The target is a domain of RNA-binding protein 33 (UniProt Q96EV2): CVVSVEGLSSSTTDAQLKSLLMSVGPIQSLQMLPQQRKAIAKFKEPAHALAFQQKFHRHMIDLSHINVALIVE

The starting antibody Fv, with its heavy chain (HC) and light chain (LC) each numbered sequentially, is: VH: QVQLVQSGGGLVQPGGSLRLSCAASGFTFRSYSMHWVRQAPGKGLEWVSGISGSGDSTHYADSVKGRFTISRDNSKNTVNLQMNSLRAEDTAVYYCARGPWWSSGYFDYWGQGTLVTVSS VL: DVVMTQSPLSLPVTLGQPASISCRSSQSLEHSSGETYLDWYVQKPGQSPQLLIYLGSNRASGVPDRISGSGSGTDFTLRISRVEAEDVGVYYCMQALQTPYTFGQGTKLEIK

Predicted complex (target, then binder):
């Protein structure tokens, strides 16, 4: 249910990233780690975490390619 | 309404410098990447440079690396292109364009274009 | 750099007839999600470029249904099902997969 998103532009806000996550499915939590250009998100359903990773891994957002990984809890 | 209004073109000798400016209104400027695309007379489009919404990521075409510098001032809603060591082949109409934070490319609004002529 | 190759470069068309423009990339523009990072733009006489198609096949706001984009991988097509006088201009494909972004050479569409 958990994804990490790395390589975020420093201008990407929690609201922007939340809207992107929610385009795939409902989330339980979002933690922004901007100093690391990273975020951690938990989806309500594991299938949505997988779908988000498949759709957005290496996607270019704000001139930065992001890396999306599934995190084992 | 979205507007991109350009300024700063003109005639310059080879080796000279010019600074192009693009003033934005009608949208949350810091949420958009900004890009410069040029078109030599009678020729096609060439992407020149891009800058992320925060300004922390910049990219250049090989033809301009080391000579051109893209920058933005999010407090003034402007993106600029500093052009140094200009050559005749830099003669073109220069357009600014915006790209959304959520995607790549997708240049949905363009400025009016500014002519830069580099000749003796 | 990704090289984009358009054909034809000149396209005279009779009003009311269909037109097709081909664009080919030197490498796949498809992301693992199936999205294709290919835009189409038109530059009408005396104007700035305008976005027509993004992500391979999605119409930008205000673009009529008679203009469509298709294709995947390395081969892409812009189709105008019925050419109107307002369609005159130069059409460009652009890859948006990676910087530097690169355009095709342009296709000049004219009414003959």
């Amino acid at each position: 249910c958990v994804v990490s998103v790395e390589g975020l532009s420093s201008s990407t806000t929690d609201a922007q990233l939340k809207s992107l996550l929610m385009s795939v499915g409902p989330i339980q939590s979002l933690q922004m780690l901007p100093q690391q250009r990273k975020a951690i998100a938990k989806f309500k359903e594991p299938a949505h975490a997988l779908a988000f990773q498949q759709k957005f891994h290496r996607h270019m957002i704000d001139l930065s390619h992001i890396n999306v990984a599934l995190i084992v809890e | 309404q979205v507007q991109l209004v350009q300024s700063g073109g003109g005639l310059v000798q080879p080796g000279g410098s010019l600074r192009l400016s693009c003033a934005a209104s009608g949208f949350t400027f810091r949420s958009y990447s900004m890009h410069w695309v040029r078109q030599a007379p009678g020729k096609g489009l060439e992407w020149v440079s891009g800058i992320s919404g925060s300004g922390d990521s910049t990219h250049y075409a090989d033809s301009v690396k080391g000579r051109f510098t893209i920058s933005r001032d999010n407090s003034k809603n402007t993106v600029n292109l500093q052009m140094n060591s200009l050559r005749a082949e830099d003669t073109a109409v220069y357009y600014c364009a915006r790209g959304p934070w959520w995607s790549s490319g997708y240049f949905d609004y363009w400025g009016q274009g500014t002519l830069v002529t580099v000749s003796s | 750099d990704v090289v984009m190759t358009q054909s034809p470069l000149s396209l005279p068309v009779t009003l009311g007839q269909p037109a097709s423009i081909s664009c080919r990339s030197s490498q796949s523009l498809e992301h693992s999600s199936g999205e294709t990072y290919l835009d189409w733009y038109v530059q009408k006489p005396g104007q700035s470029p305008q976005l027509l198609i993004y992500l391979g096949s999605n119409r930008a706001s205000g673009v009529p249904d008679r203009i469509s984009g298709s294709g995947s991988g390395t081969d892409f097509t812009l189709r105008i099902s019925r050419v109107e006088a307002e369609d005159v201009g130069v059409y460009y494909c652009m890859q948006a997969l990676q910087t530097p972004y690169t355009f095709g050479q342009g296709t000049k569409l004219e009414i003959k």

Every structure here is a prediction, and every binding outcome is inferred from those structures rather than measured.

## Mutant 1: LC E35Y

The first mutation replaces the acidic LC E35 with tyrosine. The starting design has no reliably predicted binding mode, so E35 has no assignable partners. Predicted affinity stays about the same. The mutant's placement is also uncertain, and the starting sequence remains the working design.

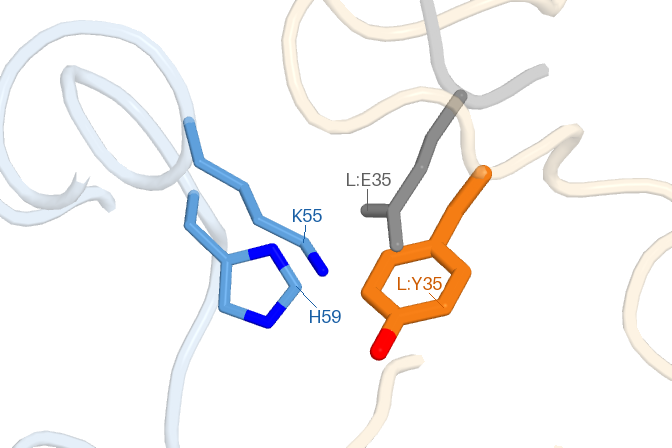
LC E35Y near target K55 and H59, with the old side chain in gray, the new one in orange and target residues in blue. Here and below, any dashes link polar atoms that lie close in one sampled model; the discussion ignores those that don't recur across predictions.

## Mutant 2: HC S33Y

HC S33, a small CDR-H1 residue whose contacts are likewise undefined, becomes a bulky tyrosine. The calculation disfavors this mutation. There is still no dependable model of the complex to explain why, and serine stays.

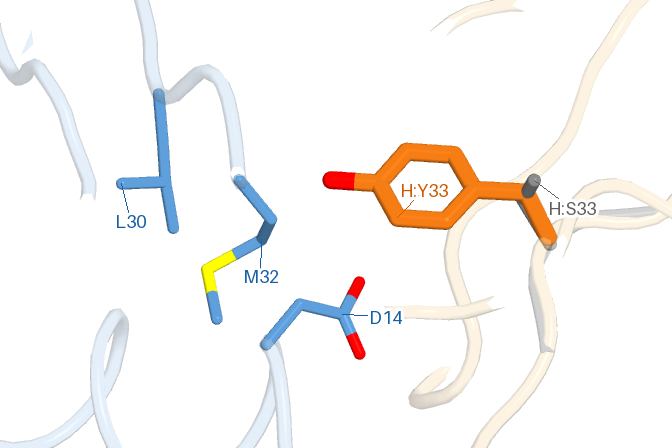
HC S33Y with target D14, L30 and M32, the previous binder overlaid on the mutant's pose.

## Mutant 3: HC S33T

The same serine now becomes threonine, which keeps the hydroxyl and adds a methyl group. This is predicted to strengthen binding. The antibody settles into a defined orientation, with HC T33 resting against target D62 and L63. The methyl probably fills a small space beside these loop residues. HC S33T enters the working design.

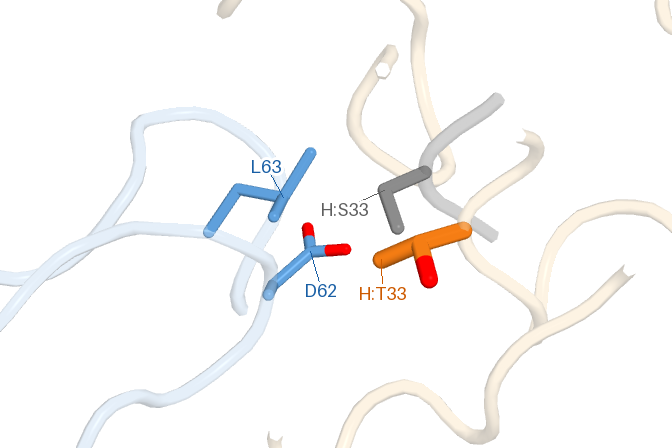
HC S33T beside target D62 and L63.

## Mutant 4: LC H31N

LC H31, which hydrogen bonds to the backbone of target H57, is changed to asparagine. The ranking is essentially unchanged. N31 only grazes target K55 and H59, but LC E35 gains a salt bridge to target K55 and LC T99 meets target M60. These gains may offset the lost bond. The working design keeps histidine.

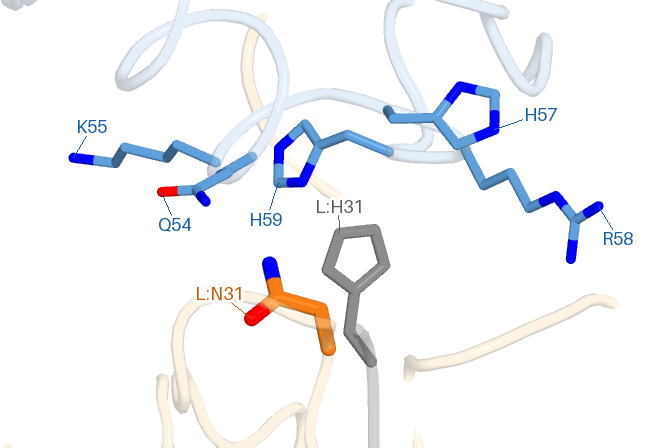
LC H31N among target Q54, K55, H57, R58 and H59.

## Mutant 5: HC S52M

In CDR-H2, HC S52 lies against target D62. Replacing it with methionine is predicted to weaken binding sharply. The antibody can no longer be placed on the target with confidence. A long, nonpolar side chain plausibly crowds the aspartate where a small, polar one fits, so serine is retained.

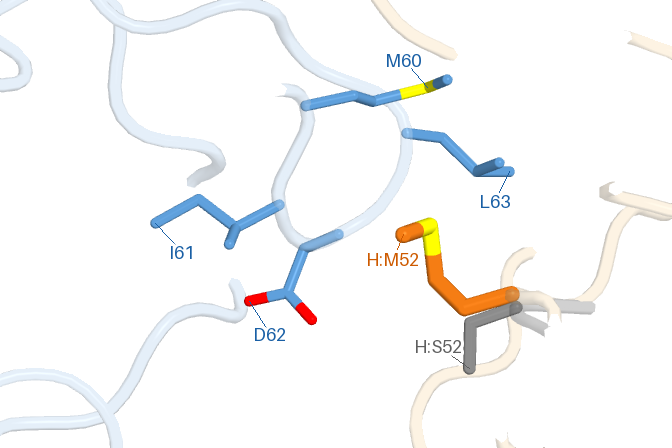
HC S52M with target M60, I61, D62 and L63, the previous binder overlaid on the mutant's pose.

## Mutant 6: HC W101S

HC W101, in CDR-H3, contacts target Q16 and I61 and shares a main-chain hydrogen bond with target D62. When it becomes serine, predicted affinity decreases. S101 keeps that bond and touches D62, but no longer reaches Q16 or I61. HC R30, S54 and W102 pick up contacts, while LC H31 and S33 give some up. The missing ring surface is the likely cost, and the mutation is dropped.

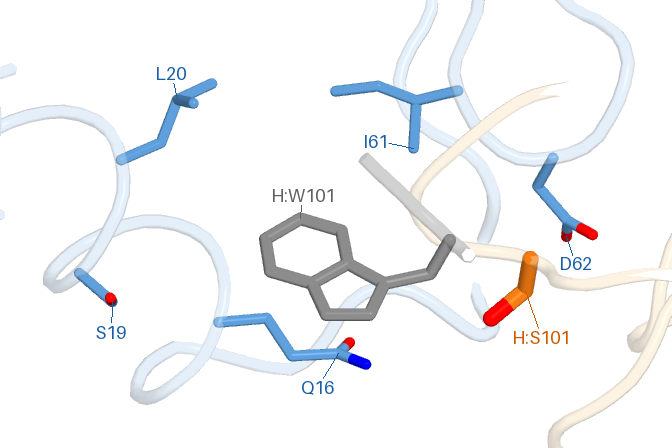
HC W101S with target Q16, S19, L20, I61 and D62.

## Mutant 7: HC W101H

Histidine puts a smaller, more polar ring where HC W101 meets target Q16 and I61. This mutant ranks lower than the working design. H101 nevertheless touches target S11, T12, I61 and D62, hydrogen bonds to T12 and preserves the main-chain bond, and HC W102 gains packing.

Elsewhere, HC S54, LC S33 and LC Y37 lose contact with target S11, K55 and H59, respectively. The contacts alone do not clearly explain the result. Tryptophan stays in place.

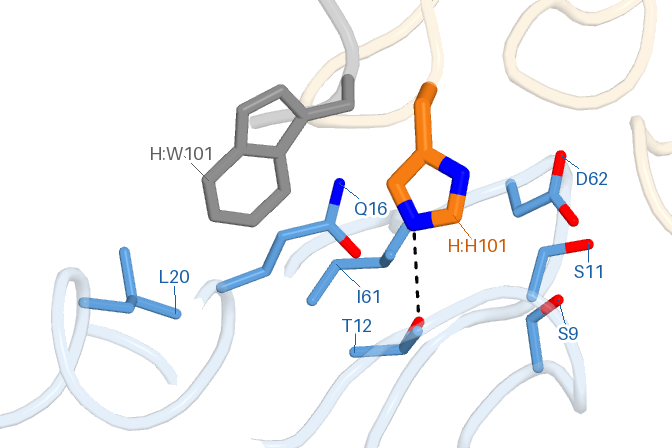
HC W101H with target S9, S11, T12, Q16, I61 and D62.

## Mutant 8: HC W101Y

The indole of HC W101, lying against target Q16 and I61, is next exchanged for the phenol ring of tyrosine. The mutation is predicted to boost binding. Y101 covers target I61 and D62, keeps the main-chain bond and adds hydrogen bonds to target S11 and T12, including the T12 backbone. Neighboring HC W102 now lies against Q16 and I61.

Tyrosine seems to suit this site because it combines a sizable ring for the nonpolar surface with a hydroxyl that reaches the polar loop. HC W101Y joins HC S33T in the working design.

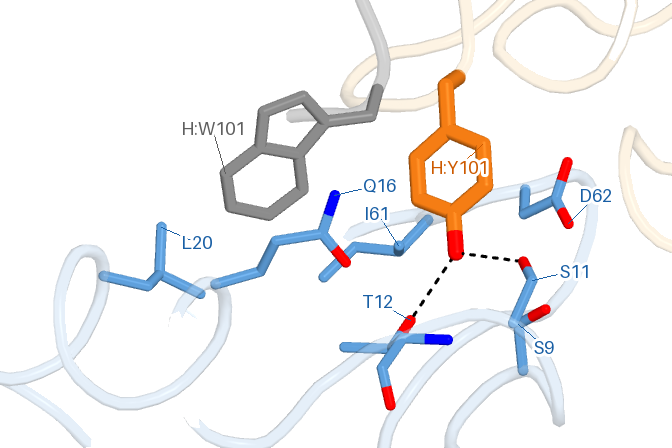
HC W101Y with target S9, S11, T12, Q16, I61 and D62.

## Mutant 9: HC S57E

HC S57, in CDR-H2, only brushes target D62, L63 and S64. Glutamate here leaves predicted affinity about where it was. The longer side chain leans on L63 and S64 and hydrogen bonds to S64. However, HC D56 loses its salt bridge to target R37, and HC H59 loses its packing against L63. The changes appear to cancel, and the mutation is not kept.

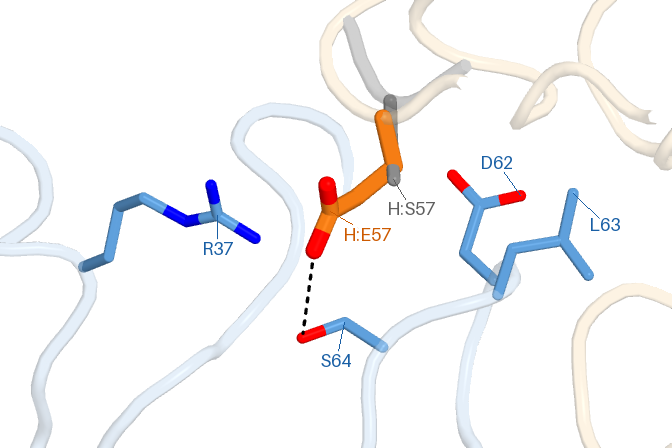
HC S57E near target R37, D62, L63 and S64.

## Mutant 10: HC Y101N

Asparagine replaces HC Y101, which bonds to target S11 and T12 and covers I61 and D62. This is predicted to diminish binding. N101 holds on to D62 and hydrogen bonds to target Q16, but the links to S11, T12 and I61 disappear. HC W102 also loses its Q16 contact and its backbone bond to target H59. As with serine, polarity apparently cannot stand in for the ring, so tyrosine remains.

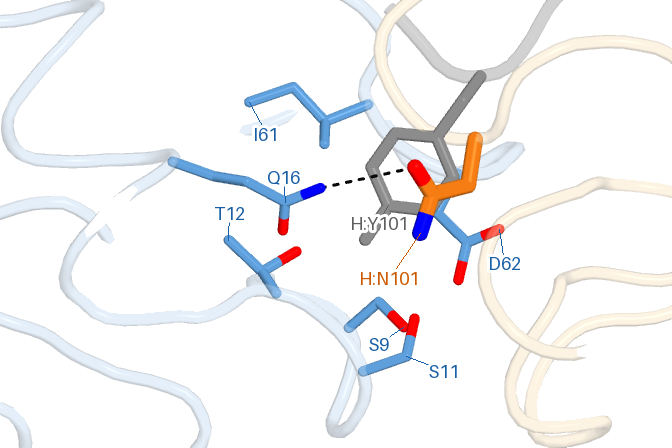
HC Y101N with target S9, S11, T12, Q16, I61 and D62.

## Mutant 11: HC S57N

HC S57, still at the fringe of target D62, L63 and S64, becomes asparagine. The calculation shows no real preference. N57 hydrogen bonds to the L63 backbone, and LC H31 gains contacts with target R58 and H59. The salt bridge from HC D56 to target R37 is lost, as is the bond from HC Y101 to the target T12 backbone. This looks like another even trade, and the working design is unchanged.

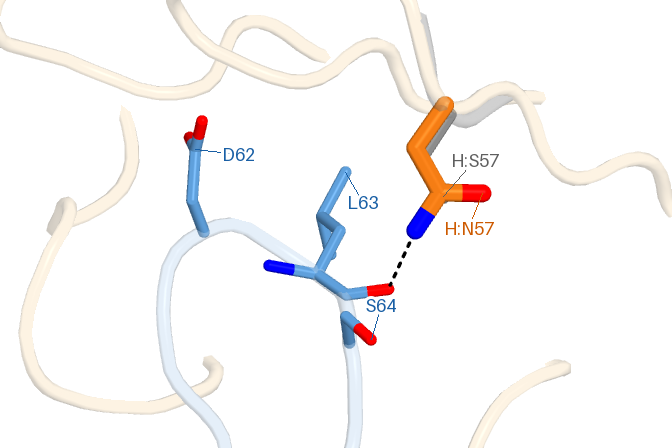
HC S57N near target D62, L63 and S64.

## Mutant 12: HC S57D

Aspartate places a short acidic side chain at HC S57, where serine makes only glancing contact with the target. Predicted affinity increases. D57 forms a salt bridge with target R37, and HC S54 gains a hydrogen bond to target D62.

Asparagine has a similar size without the charge, and glutamate has the charge on a longer arm. Neither makes this bridge, which suggests that both charge and length matter. HC S57D is carried forward.

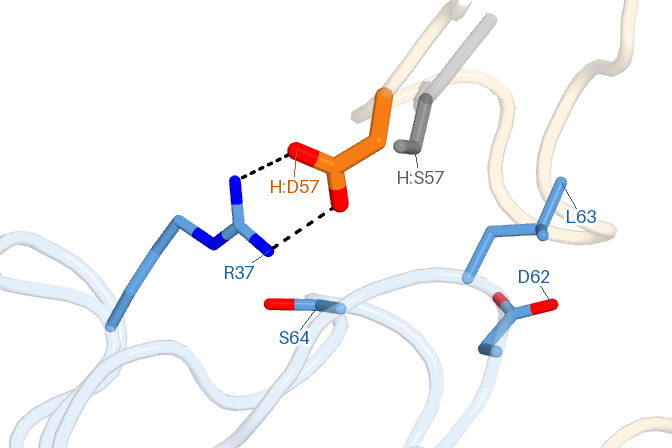
HC S57D near target R37, D62, L63 and S64.

## Mutant 13: HC T33Q

HC T33, seated against target D62 and L63, is replaced by the longer glutamine. The mutant is strongly disfavored by the calculation. Q33 touches the same residues, but hydrogen bonds vanish between HC S54 and target D62, HC Y101 and target S9, and LC L97 and target H65. Despite some new contacts elsewhere, the extra length probably nudges the interface out of alignment. Limited room would also fit the result for tyrosine here. Threonine is retained.

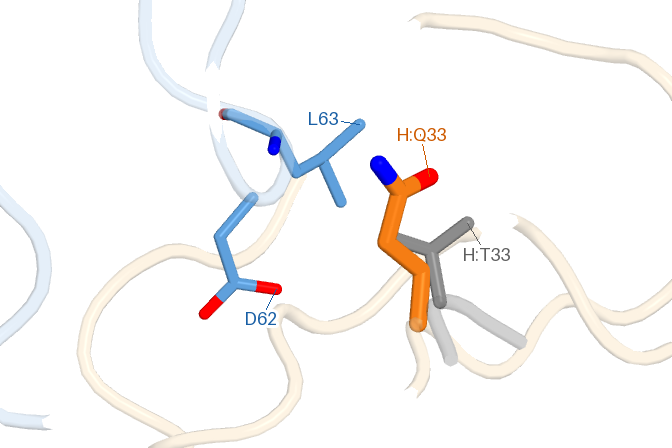
HC T33Q beside target D62 and L63.

## Mutant 14: LC S32Y

LC S32 hydrogen bonds to the backbone of target Q54 and K55, both in a helix, and nestles against K55. With tyrosine in its place, the design ranks lower. Y32 makes only faint contact with Q54, and HC S54, HC D56 and LC H31 also lose interactions. The ring likely carries the hydroxyl too far out to bond with the helix backbone, and the mutation is set aside.

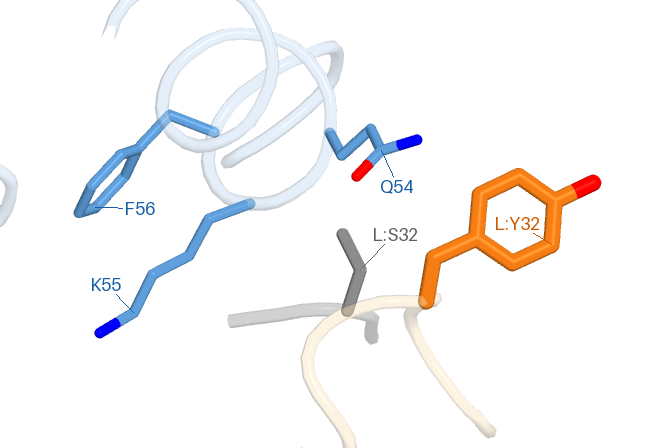
LC S32Y beside target Q54, K55 and F56.

## What the target wants from a binder

The best design is mutant 12, which carries HC S33T, S57D and W101Y. It ranks far higher than the start, and its interface is predicted with moderate confidence.

Its sequence is: VH: QVQLVQSGGGLVQPGGSLRLSCAASGFTFRSYTMHWVRQAPGKGLEWVSGISGSGDDTHYADSVKGRFTISRDNSKNTVNLQMNSLRAEDTAVYYCARGPYWSSGYFDYWGQGTLVTVSS VL: DVVMTQSPLSLPVTLGQPASISCRSSQSLEHSSGETYLDWYVQKPGQSPQLLIYLGSNRASGVPDRISGSGSGTDFTLRISRVEAEDVGVYYCMQALQTPYTFGQGTKLEIK

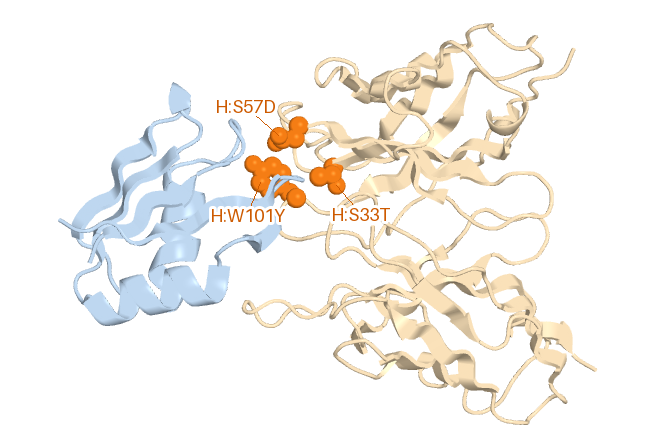
The final complex, with the target in pale blue, the binder in pale orange and HC T33, D57 and Y101 as orange spheres.

The predictions favor a close fit around the target loop containing D62 and L63. This calls for compact side chains: threonine at HC 33 and serine at HC 52, with HC G53 and S54 supplying hydrogen bonds to D62, and HC H35 and H59 flanking L63.

At HC 101 they favor tyrosine, whose ring covers target I61 while it bonds to S9, S11 and T12, supported by HC W102 against target Q16 and I61. At HC 57 they favor a short acidic residue that pairs with target R37. LC H31, S32 and S33 follow the target backbone from Q54 to H57, with a small hydrogen-bonding side chain preferred at LC 32.

The calculations argue against long or bulky residues at HC 33, HC 52 and LC 32, and against smaller polar ones at HC 101. They also suggest judging each new contact against whatever the rest of the interface gives up.